# Fitting a nanobody to an EthD domain-containing protein

How does a binder cover a surface where oily and charged groups lie side by side? This site on an EthD domain-containing protein from Pseudomonadota mixes aromatic and aliphatic side chains, which favor burial, with glutamates and backbone groups, which need water or a polar partner.

Target sequence: MYTVAFIMKRKPGMSLEEFLAYYKDRHGPRMVELIKDEGLISYDHFPVDVEITDGRYVAKDGPAYDAISVYTFETQEQAEKCWAFPDVITDSEAFIDFETMVTLPAARRKVFPLS

Starting nanobody: QVQLVESGGGLVQPGGSLRLSCAASGRLLTFDVMNWVRQPPGKGLEWVSGIIFKLGAIVYADSVEGRFTIIRDNDKKMVYLQMTSLKTEDTAVYYCAKDNGARGWGSLDFDSEGQGTQVTVSS

In silico complex, binder last:
């Protein structure tokens, strides 16, 4: 299995509401359409929860990130093929600030629940 | 700002092999594409291949697929172009160039580019 996390901020000039709407209503469904048959096991969104993060957990002058996307594929080669799809790149660039996006390839360990 | 420096060009006979190197300095972003492009004598730029450096996605132009291999060294921030079965038509100045991935594969609109390295395929 191959897992990767993308940690994202919205594009400059985009409101958080616009970002979250695009992410949920356009980007998520579009990614599934493009990649579900390419060995995708799971695809999860973690948009920032503004009621929890409203000043409590993010320093005023620290990095302000808006979402985490986590993909798991059967193999790394399958994921790499998907990142080459032009529509994956262009749909992502439409709402994500590529200047600040963080990529974290990770080993997935399920600690709870056990199956 | 990313700076790019190519090396490894030279003179080779048809059917021969050559490996080009591109050293990147500066910060590469997640979807940044490292491209190889070439300019044959008296002609315009032609896109050869590219790699999304951080993600490992690779695409080749039809004219070189099966003969050229793009290779990444993450630790050294290097991209290589391994060229085999070289033809006289492959004679060109080869450039390493970077874009942000949103322009599509084969775009010649780059954020940064190197000085170029000469490849001459001649009997």
């Amino acid at each position: 299995m191959y897992t990767v996390a993308f940690i994202m901020k919205r594009k400059p000039g985009m409101s958080l509401e616009e970002f979250l709407a695009y992410y949920k209503d356009r980007h998520g469904p579009r990614m599934v359409e493009l990649i579900k048959d390419e060995g995708l096991i799971s695809y999860d969104h973690f948009p920032v929860d503004v009621e929890i993060t409203d000043g409590r957990y993010v320093a005023k002058d620290g990095p302000a990130y808006d979402a985490i996307s986590v993909y798991t594929f059967e193999t790394q080669e399958q994921a790499e093929k998907c990142w080459a799809f032009p529509d994956v790149i262009t749909d992502s660039e439409a709402f994500i600030d590529f200047e600040t996006m963080v990529t974290l390839p990770a080993a997935r360990r399920k600690v709870f629940p056990l199956s | 700002q990313v700076q790019l420096v190519e090396s490894g060009g030279g003179l080779v006979q048809p059917g021969g092999s050559l490996r080009l190197s591109c050293a990147a300095s500066g910060r590469l972003l997640t979807f940044d594409v490292m491209n190889w492009v070439r300019q044959p004598p008296g002609k315009g730029l032609e896109w050869v291949s590219g790699i999304i450096f951080k993600l490992g996605a690779i695409v080749y132009a039809d004219s070189v697929e099966g003969r050229f291999t793009i290779i990444r060294d993450n630790d050294k921030k290097m991209v290589y172009l391994q060229m085999t079965s070289l033809k006289t038509e492959d004679t060109a100045v080869y450039y390493c160039a970077k874009d942000n991935g949103a322009r599509g594969w084969g775009s010649l609109d780059f954020d940064s580019e190197g000085q170029g390295t000469q490849v001459t395929v001649s009997s």

Numbering runs sequentially along each chain, without an antibody scheme. All structures and outcomes here are computed predictions, untested by experiment. Each candidate is built from the incumbent, the best design so far, and judged against it. Replacements are always in the binder.

## Candidate 1: F31Y + V59I

Binder Phe31, in CDR1, rests against target Ile89, Phe98 and Met101, while binder Val59, in CDR2, grazes target Ala84. What happens when the ring gains a hydroxyl and the valine grows?

Result: Predicted affinity falls sharply, and no reliable bound arrangement emerges. Burying a hydroxyl among nonpolar groups may be costly, though the two replacements are not separated.

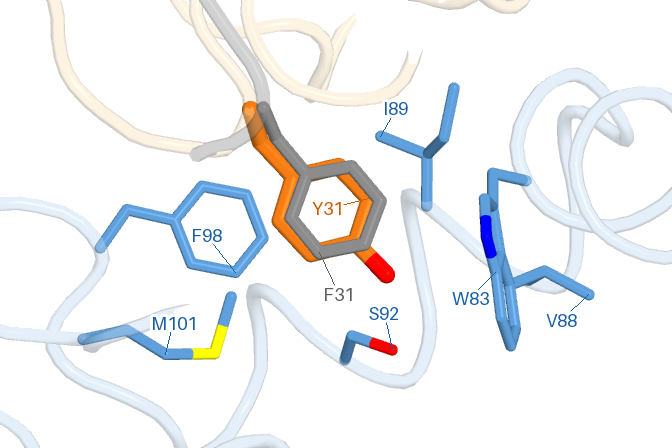
F31Y is shown near target Ile89, Phe98 and Met101, with the old side chain gray, the new one orange and target residues blue. Only one of the repeated predictions is pictured each time, with dashes for its possible hydrogen bonds; the discussion ignores those that don't recur across predictions.

## Candidate 2: L29S + M34I + A57T + A102K

In the binder's CDR1, Leu29 touches target Glu99 and Met34 has no lasting contact. Binder Ala57 (CDR2) meets target Trp83 and Ala84, and binder Ala102 (CDR3) brushes target Ile89, Thr90 and Glu93. How does this more polar combination fare?

Result: It is less likely to bind, by the model. Binder Ser29 and Thr57 hydrogen-bond to the backbones of target Phe98 and Glu80, respectively, and binder Lys102 forms a salt bridge with target Glu93. However, binder Phe31 loses target Met101. The polar gains may not repay lost packing and displaced water.

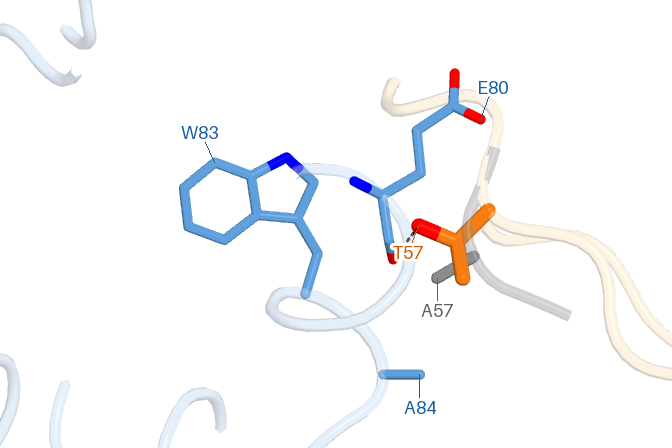
A57T is shown with target Glu80, Trp83 and Ala84.

## Candidate 3: R27S + I52H

Binder Arg27 (CDR1) hydrogen-bonds to the backbone of target Glu99, and binder Ile52 (CDR2) leans on target Trp83. What do serine and histidine make of these places?

Result: The pair is predicted to be severely damaging, leaving the binder's placement uncertain. Serine probably lacks arginine's reach, and histidine may be too polar for its surroundings. Either could be responsible.

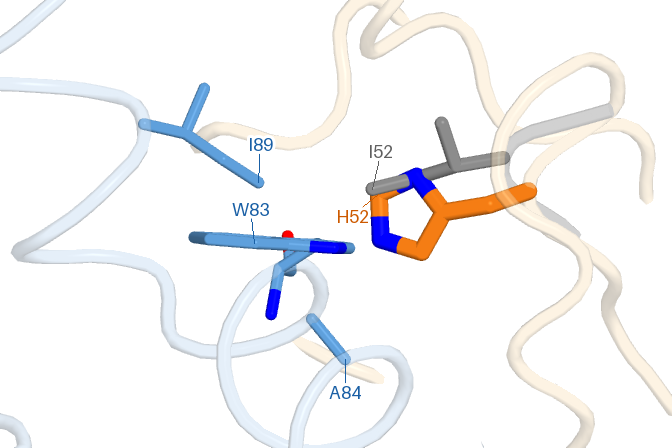
I52H appears beside target Trp83, Ala84 and Ile89.

## Candidate 4: L29P + T30S + I52T + G56S

Binder Thr30 (CDR1) touches target Phe6 and Met101, hydrogen-bonding to the latter's backbone and to target Thr103. Binder Leu29 and Ile52 meet target Glu99 and Trp83, respectively, and binder Gly56 (CDR2) skims target Glu80. What follows from changing all four?

Result: The set is predicted to destabilize the complex greatly, and no dependable structure results. Proline may distort CDR1 while the smaller residues at 30 and 52 give up packing, but no cause is isolated.

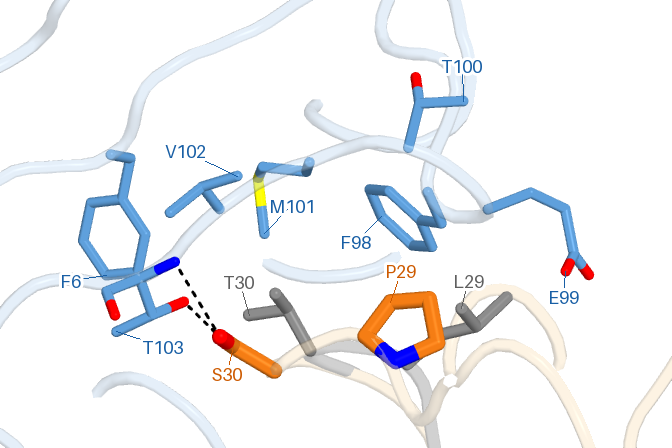
T30S and L29P are shown with target Phe6 and the stretch from Phe98 to Thr103.

## Candidate 5: R27E

Binder Arg27 donates a hydrogen bond to the backbone of target Glu99. What does reversing the binder residue's charge do?

Result: Predicted affinity falls steeply, and the model cannot settle on a complex. A glutamate side chain cannot donate that bond and probably repels target Glu99. The starting design remains the incumbent.

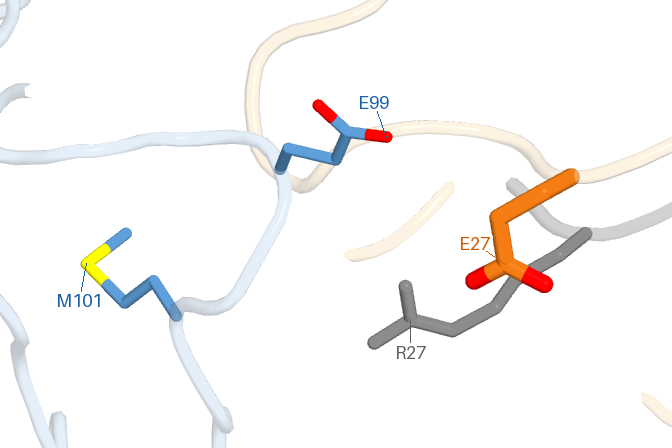
R27E is drawn with target Glu99 and Met101.

## Candidate 6: L29S + M34I

Binder Leu29 lies against target Glu99, while binder Met34 has no persistent target partner. How do these two replacements behave without the rest of candidate 2?

Result: Predicted affinity rises, and both enter the incumbent. Binder Ser29 touches target Phe98 and Glu99, and binder Thr30 gains a backbone-to-backbone hydrogen bond with target Phe98, although binder Ile52 loosens from target Trp83. The smaller serine may let CDR1 sit closer, but an indirect contribution from M34I remains possible.

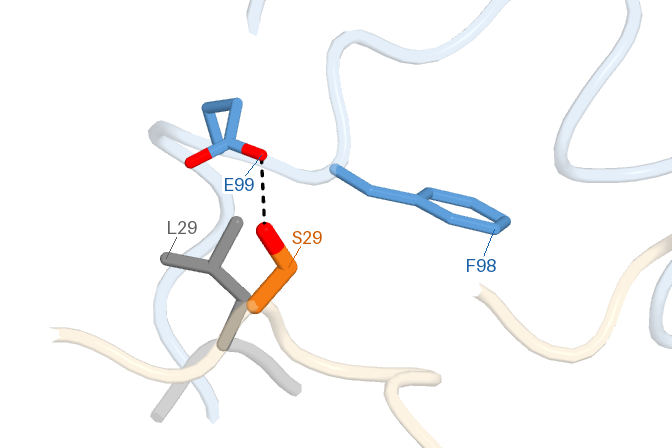
L29S is shown beside target Phe98 and Glu99.

## Candidate 7: L55Y

Binder Leu55, in CDR2, nestles among target Phe6, Trp83 and Thr103. How does an aromatic ring suit this partly aromatic patch?

Result: By the model, this candidate is far less likely to bind, and it has no convincing docked position. Tyrosine is longer, flatter and more polar than leucine, and probably does not fit the space.

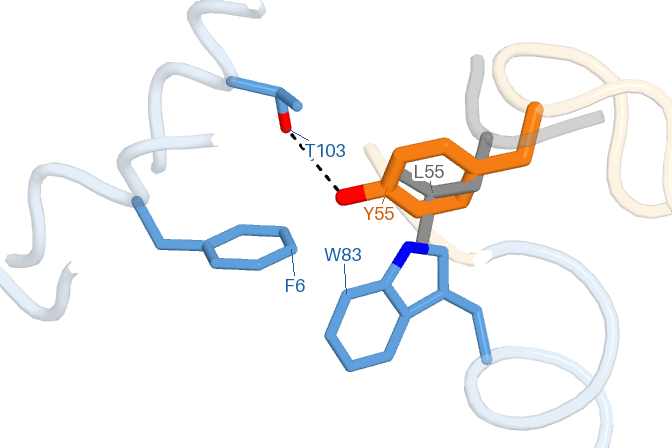
L55Y appears among target Phe6, Trp83 and Thr103.

## Candidate 8: I52W

Binder Ile52 now only brushes target Trp83, Ala84 and Ile89. What happens with a much larger side chain?

Result: Tryptophan is predicted to be highly damaging, with no trustworthy interface to inspect. Light contact need not mean room for an indole. Histidine and threonine also appear here in losing combinations, consistent with a preference for a modest aliphatic group.

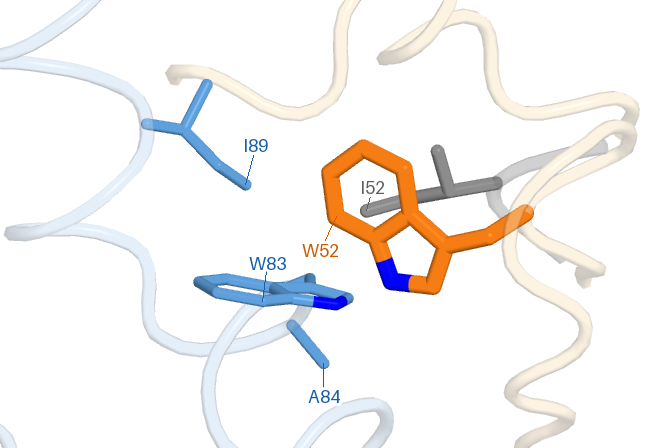
I52W is drawn near target Trp83, Ala84 and Ile89.

## Candidate 9: T30I

Binder Thr30 hydrogen-bonds to the backbones of target Phe98 and Met101 and rests against the latter. What comes of trading its hydroxyl for more hydrocarbon?

Result: Predicted affinity falls. Binder Ile30 touches target Phe98, Met101 and Thr103, but the hydrogen bonds vanish and binder Leu55 loses target Thr103. Extra nonpolar contact apparently cannot make up for bonding to the target's backbone.

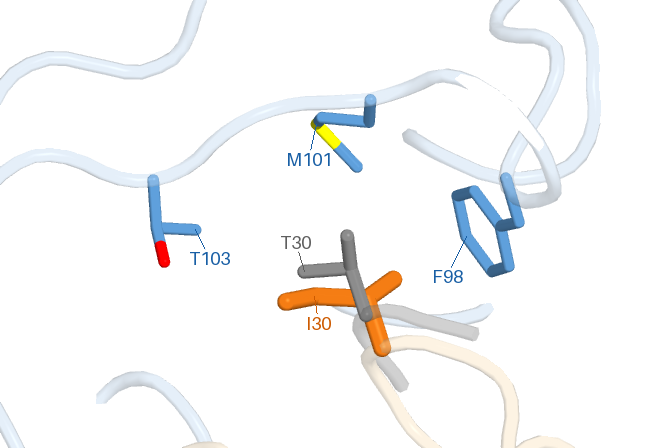
T30I is shown with target Phe98, Met101 and Thr103.

## Candidate 10: A102L

In the incumbent, binder Ala102 touches target Glu93. How does leucine fare beside an acid?

Result: The replacement is predicted to stabilize the complex and is carried forward. Binder Leu102 keeps the contact, while binder Ser29 and Thr30 gain hydrogen bonds to the backbone of target Phe98, though the serine's packing there is lost. Leucine may cover the glutamate's hydrocarbon stem and help seat the binder.

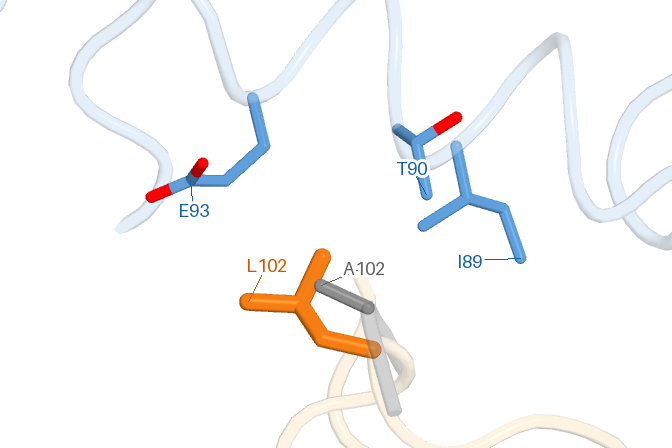
A102L appears beside target Ile89, Thr90 and Glu93.

## Candidate 11: N100L

Binder Asn100, in CDR3, makes no sustained contact with the target. Does its identity matter?

Result: A large fall in predicted affinity follows. Leucine finds no steady partner either. Binder Ser29 gains contact with target Glu99, but binder Thr30 loses a hydrogen bond to the backbone of target Phe98. These shifts hardly explain the size of the loss; asparagine may support this loop's shape.

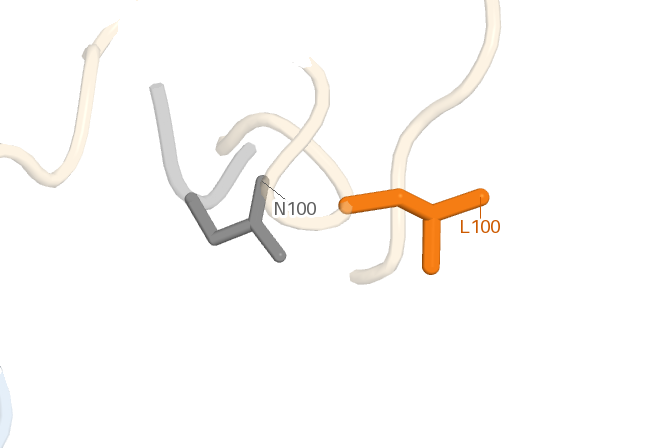
N100L is shown with the old binder laid onto the new pose and no target residue near enough to draw.

## Candidate 12: I58T + N100L

Neither Ile58 in the binder's CDR2 nor Asn100 in its CDR3 steadily touches the target. What does changing them together do?

Result: The combination is predicted to be strongly destabilizing. Neither new residue engages the target, and binder Ser29 trades its hydrogen bond to the backbone of target Phe98 for contact with target Glu99. N100L could account for the loss, leaving the effect of I58T unclear.

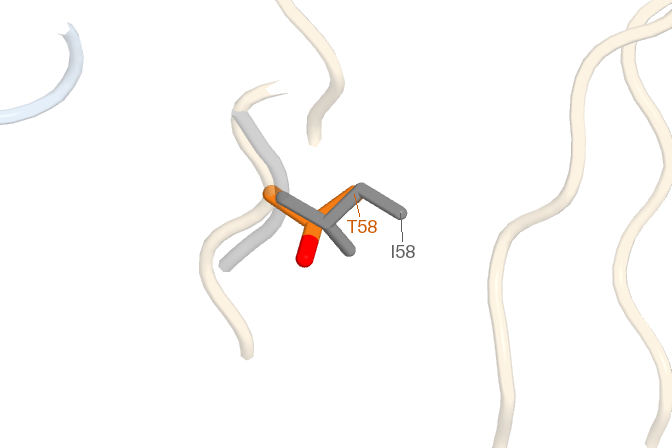
I58T is shown, with no target residue within drawing range.

## Candidate 13: L102K + R103S

Binder Leu102 lies against target Glu93, and the neighboring framework Arg103 of the binder has no stable target contact. What if the positive charge moves to position 102?

Result: Binding becomes much less likely, by the model. Binder Lys102 keeps the contact and adds a salt bridge to target Glu93, and binder Ser29 picks up target Glu99, so the contacts do not explain the loss. The bridge may be worth little in water, or the arginine may matter indirectly.

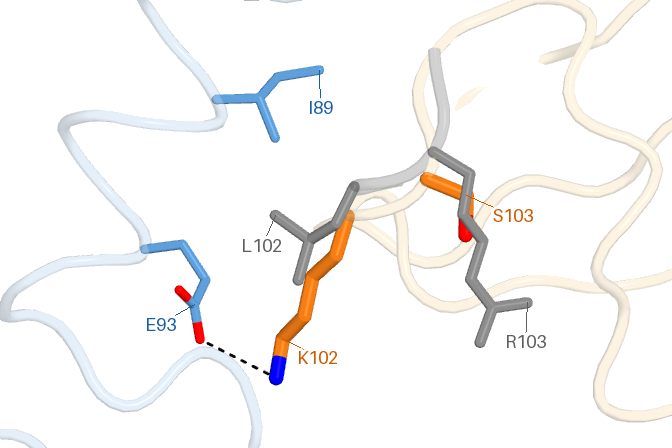
L102K and R103S are drawn with target Ile89 and Glu93.

## Candidate 14: G56H + N100L + G101P + S107G

Binder Gly56 skims target Glu80, and binder Gly101 (CDR3) grazes target Ile89. The binder's Asn100 and framework Ser107 lack steady target partners. How do these four replacements fare together?

Result: The set is predicted to be advantageous, and all four join the incumbent. Binder His56 touches and hydrogen-bonds to target Glu80, and binder Leu100 now reaches target Phe98. Binder Ser29 exchanges its hydrogen bond for packing against target Phe98 and Glu99. Binder Pro101 and Gly107 add no contacts, but may reshape CDR3 so that the previously damaging leucine becomes useful. No single replacement can be credited.

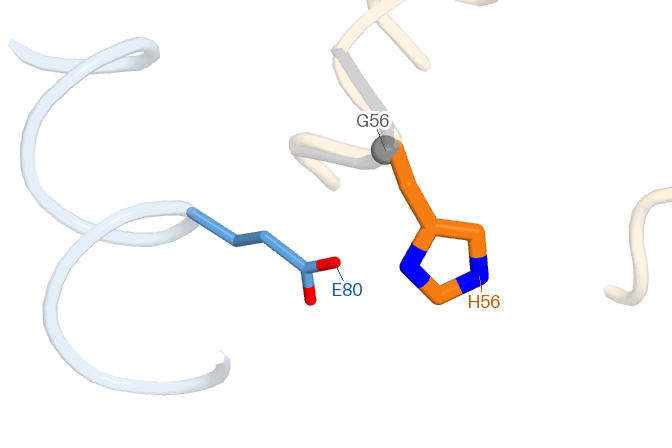
G56H is shown beside target Glu80.

## Candidate 15: F31L

Binder Phe31 still sits among target Ile89, Phe98 and Met101. What does a smaller nonpolar side chain do here?

Result: Predicted affinity falls a long way. Binder Leu31 loses target Met101 and meets target Glu93 instead. Binder Thr30 loses its backbone pairing with target Phe98, and binder Ser29 swaps its packing for a hydrogen bond to target Glu99. Although binder Leu102 gains target Ile89, the ring seems necessary to hold CDR1 in position.

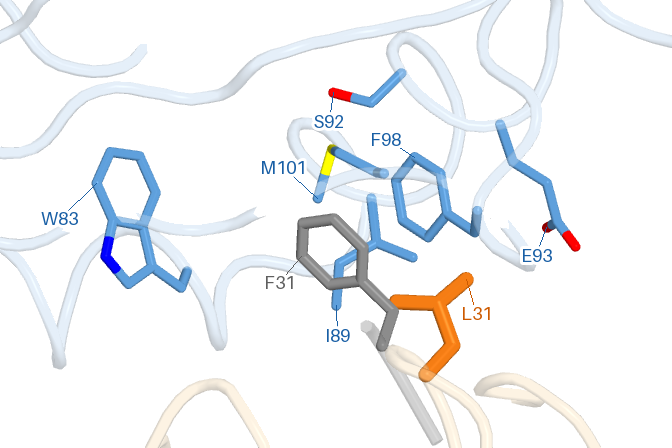
F31L appears among target Ile89, Glu93, Phe98 and Met101.

## Candidate 16: A57T

Binder Ala57 rests on target Trp83 and Ala84. How does threonine fare as the only replacement?

Result: It is predicted to destabilize the complex. Binder Thr57 keeps those contacts, touches target Glu80 and hydrogen-bonds to its backbone, and binder Ile52 regains target Trp83. Yet binder His56 loses its hold on target Glu80, suggesting that threonine displaces a more valuable interaction.

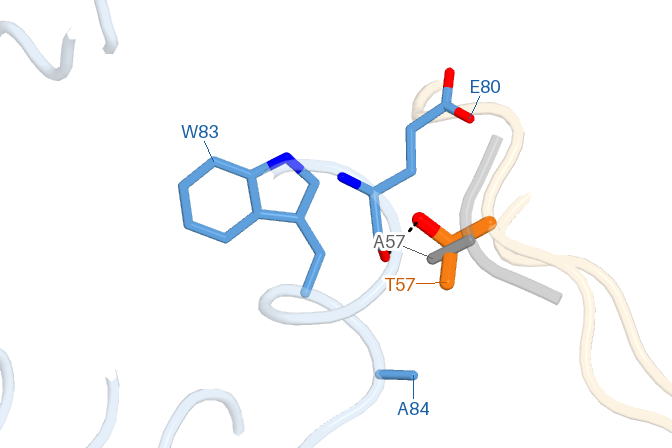
A57T is drawn against target Glu80, Trp83 and Ala84.

## Candidate 17: S29D + L55W

Binder Ser29 touches target Phe98 and Glu99, and binder Leu55 meets target Phe6, Trp83 and Thr103. What do an acid and an indole bring?

Result: Together they are predicted to be very damaging, and the binder cannot be placed with confidence. Aspartate may repel target Glu99, and tryptophan may crowd the patch, as tyrosine seems to. The incumbent stands.

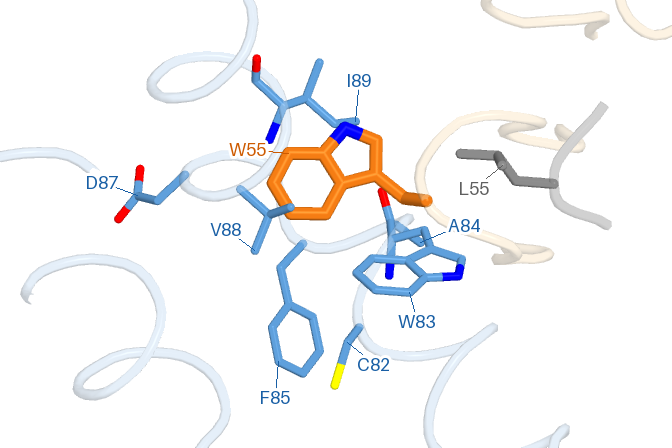
L55W is shown with the variant laid onto the earlier design's pose, near target residues including Trp83, Ala84 and Ile89.

## The best design and what this target wants

The best design carries L29S + M34I + G56H + N100L + G101P + A102L + S107G. Its predicted affinity is far above that of the start, and its interface is modelled with confidence.

Final sequence: QVQLVESGGGLVQPGGSLRLSCAASGRLSTFDVINWVRQPPGKGLEWVSGIIFKLHAIVYADSVEGRFTIIRDNDKKMVYLQMTSLKTEDTAVYYCAKDLPLRGWGGLDFDSEGQGTQVTVSS

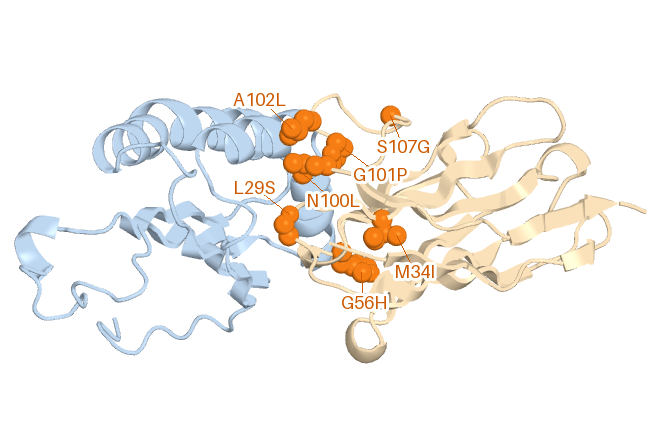
The whole final complex shows the target in pale blue and the binder in pale orange, with side chains that differ from the start as orange spheres.

The predictions favor a CDR1 fitted closely to the target loop from Phe98 to Met101. Binder Arg27 supplies a positive charge, ending with both a salt bridge and a hydrogen bond to target Glu99. In the binder, a small, neutral Ser29 sits next to Thr30, which bonds to the target's backbone, and Phe31 covers target Ile89, Phe98 and Met101 with an unsubstituted ring.

Around target Trp83, they favor aliphatic binder residues of limited size: Leu55, Ala57 and the more loosely engaged Ile52. Binder His56 offers a polar partner to target Glu80, and the binder's framework Trp105, never varied, bonds to the backbone of target Ala84. In CDR3, binder Leu102 covers target Thr90 and Glu93, while binder Leu100 reaches target Phe98 but is favored only alongside G56H + G101P + S107G.

The predictions argue against acidic residues facing target Glu99, bulky rings at binder positions 52 and 55, and giving up the binder's Thr30 hydroxyl or altering its Phe31 ring. A new hydrogen bond or salt bridge should be weighed against the contacts it displaces.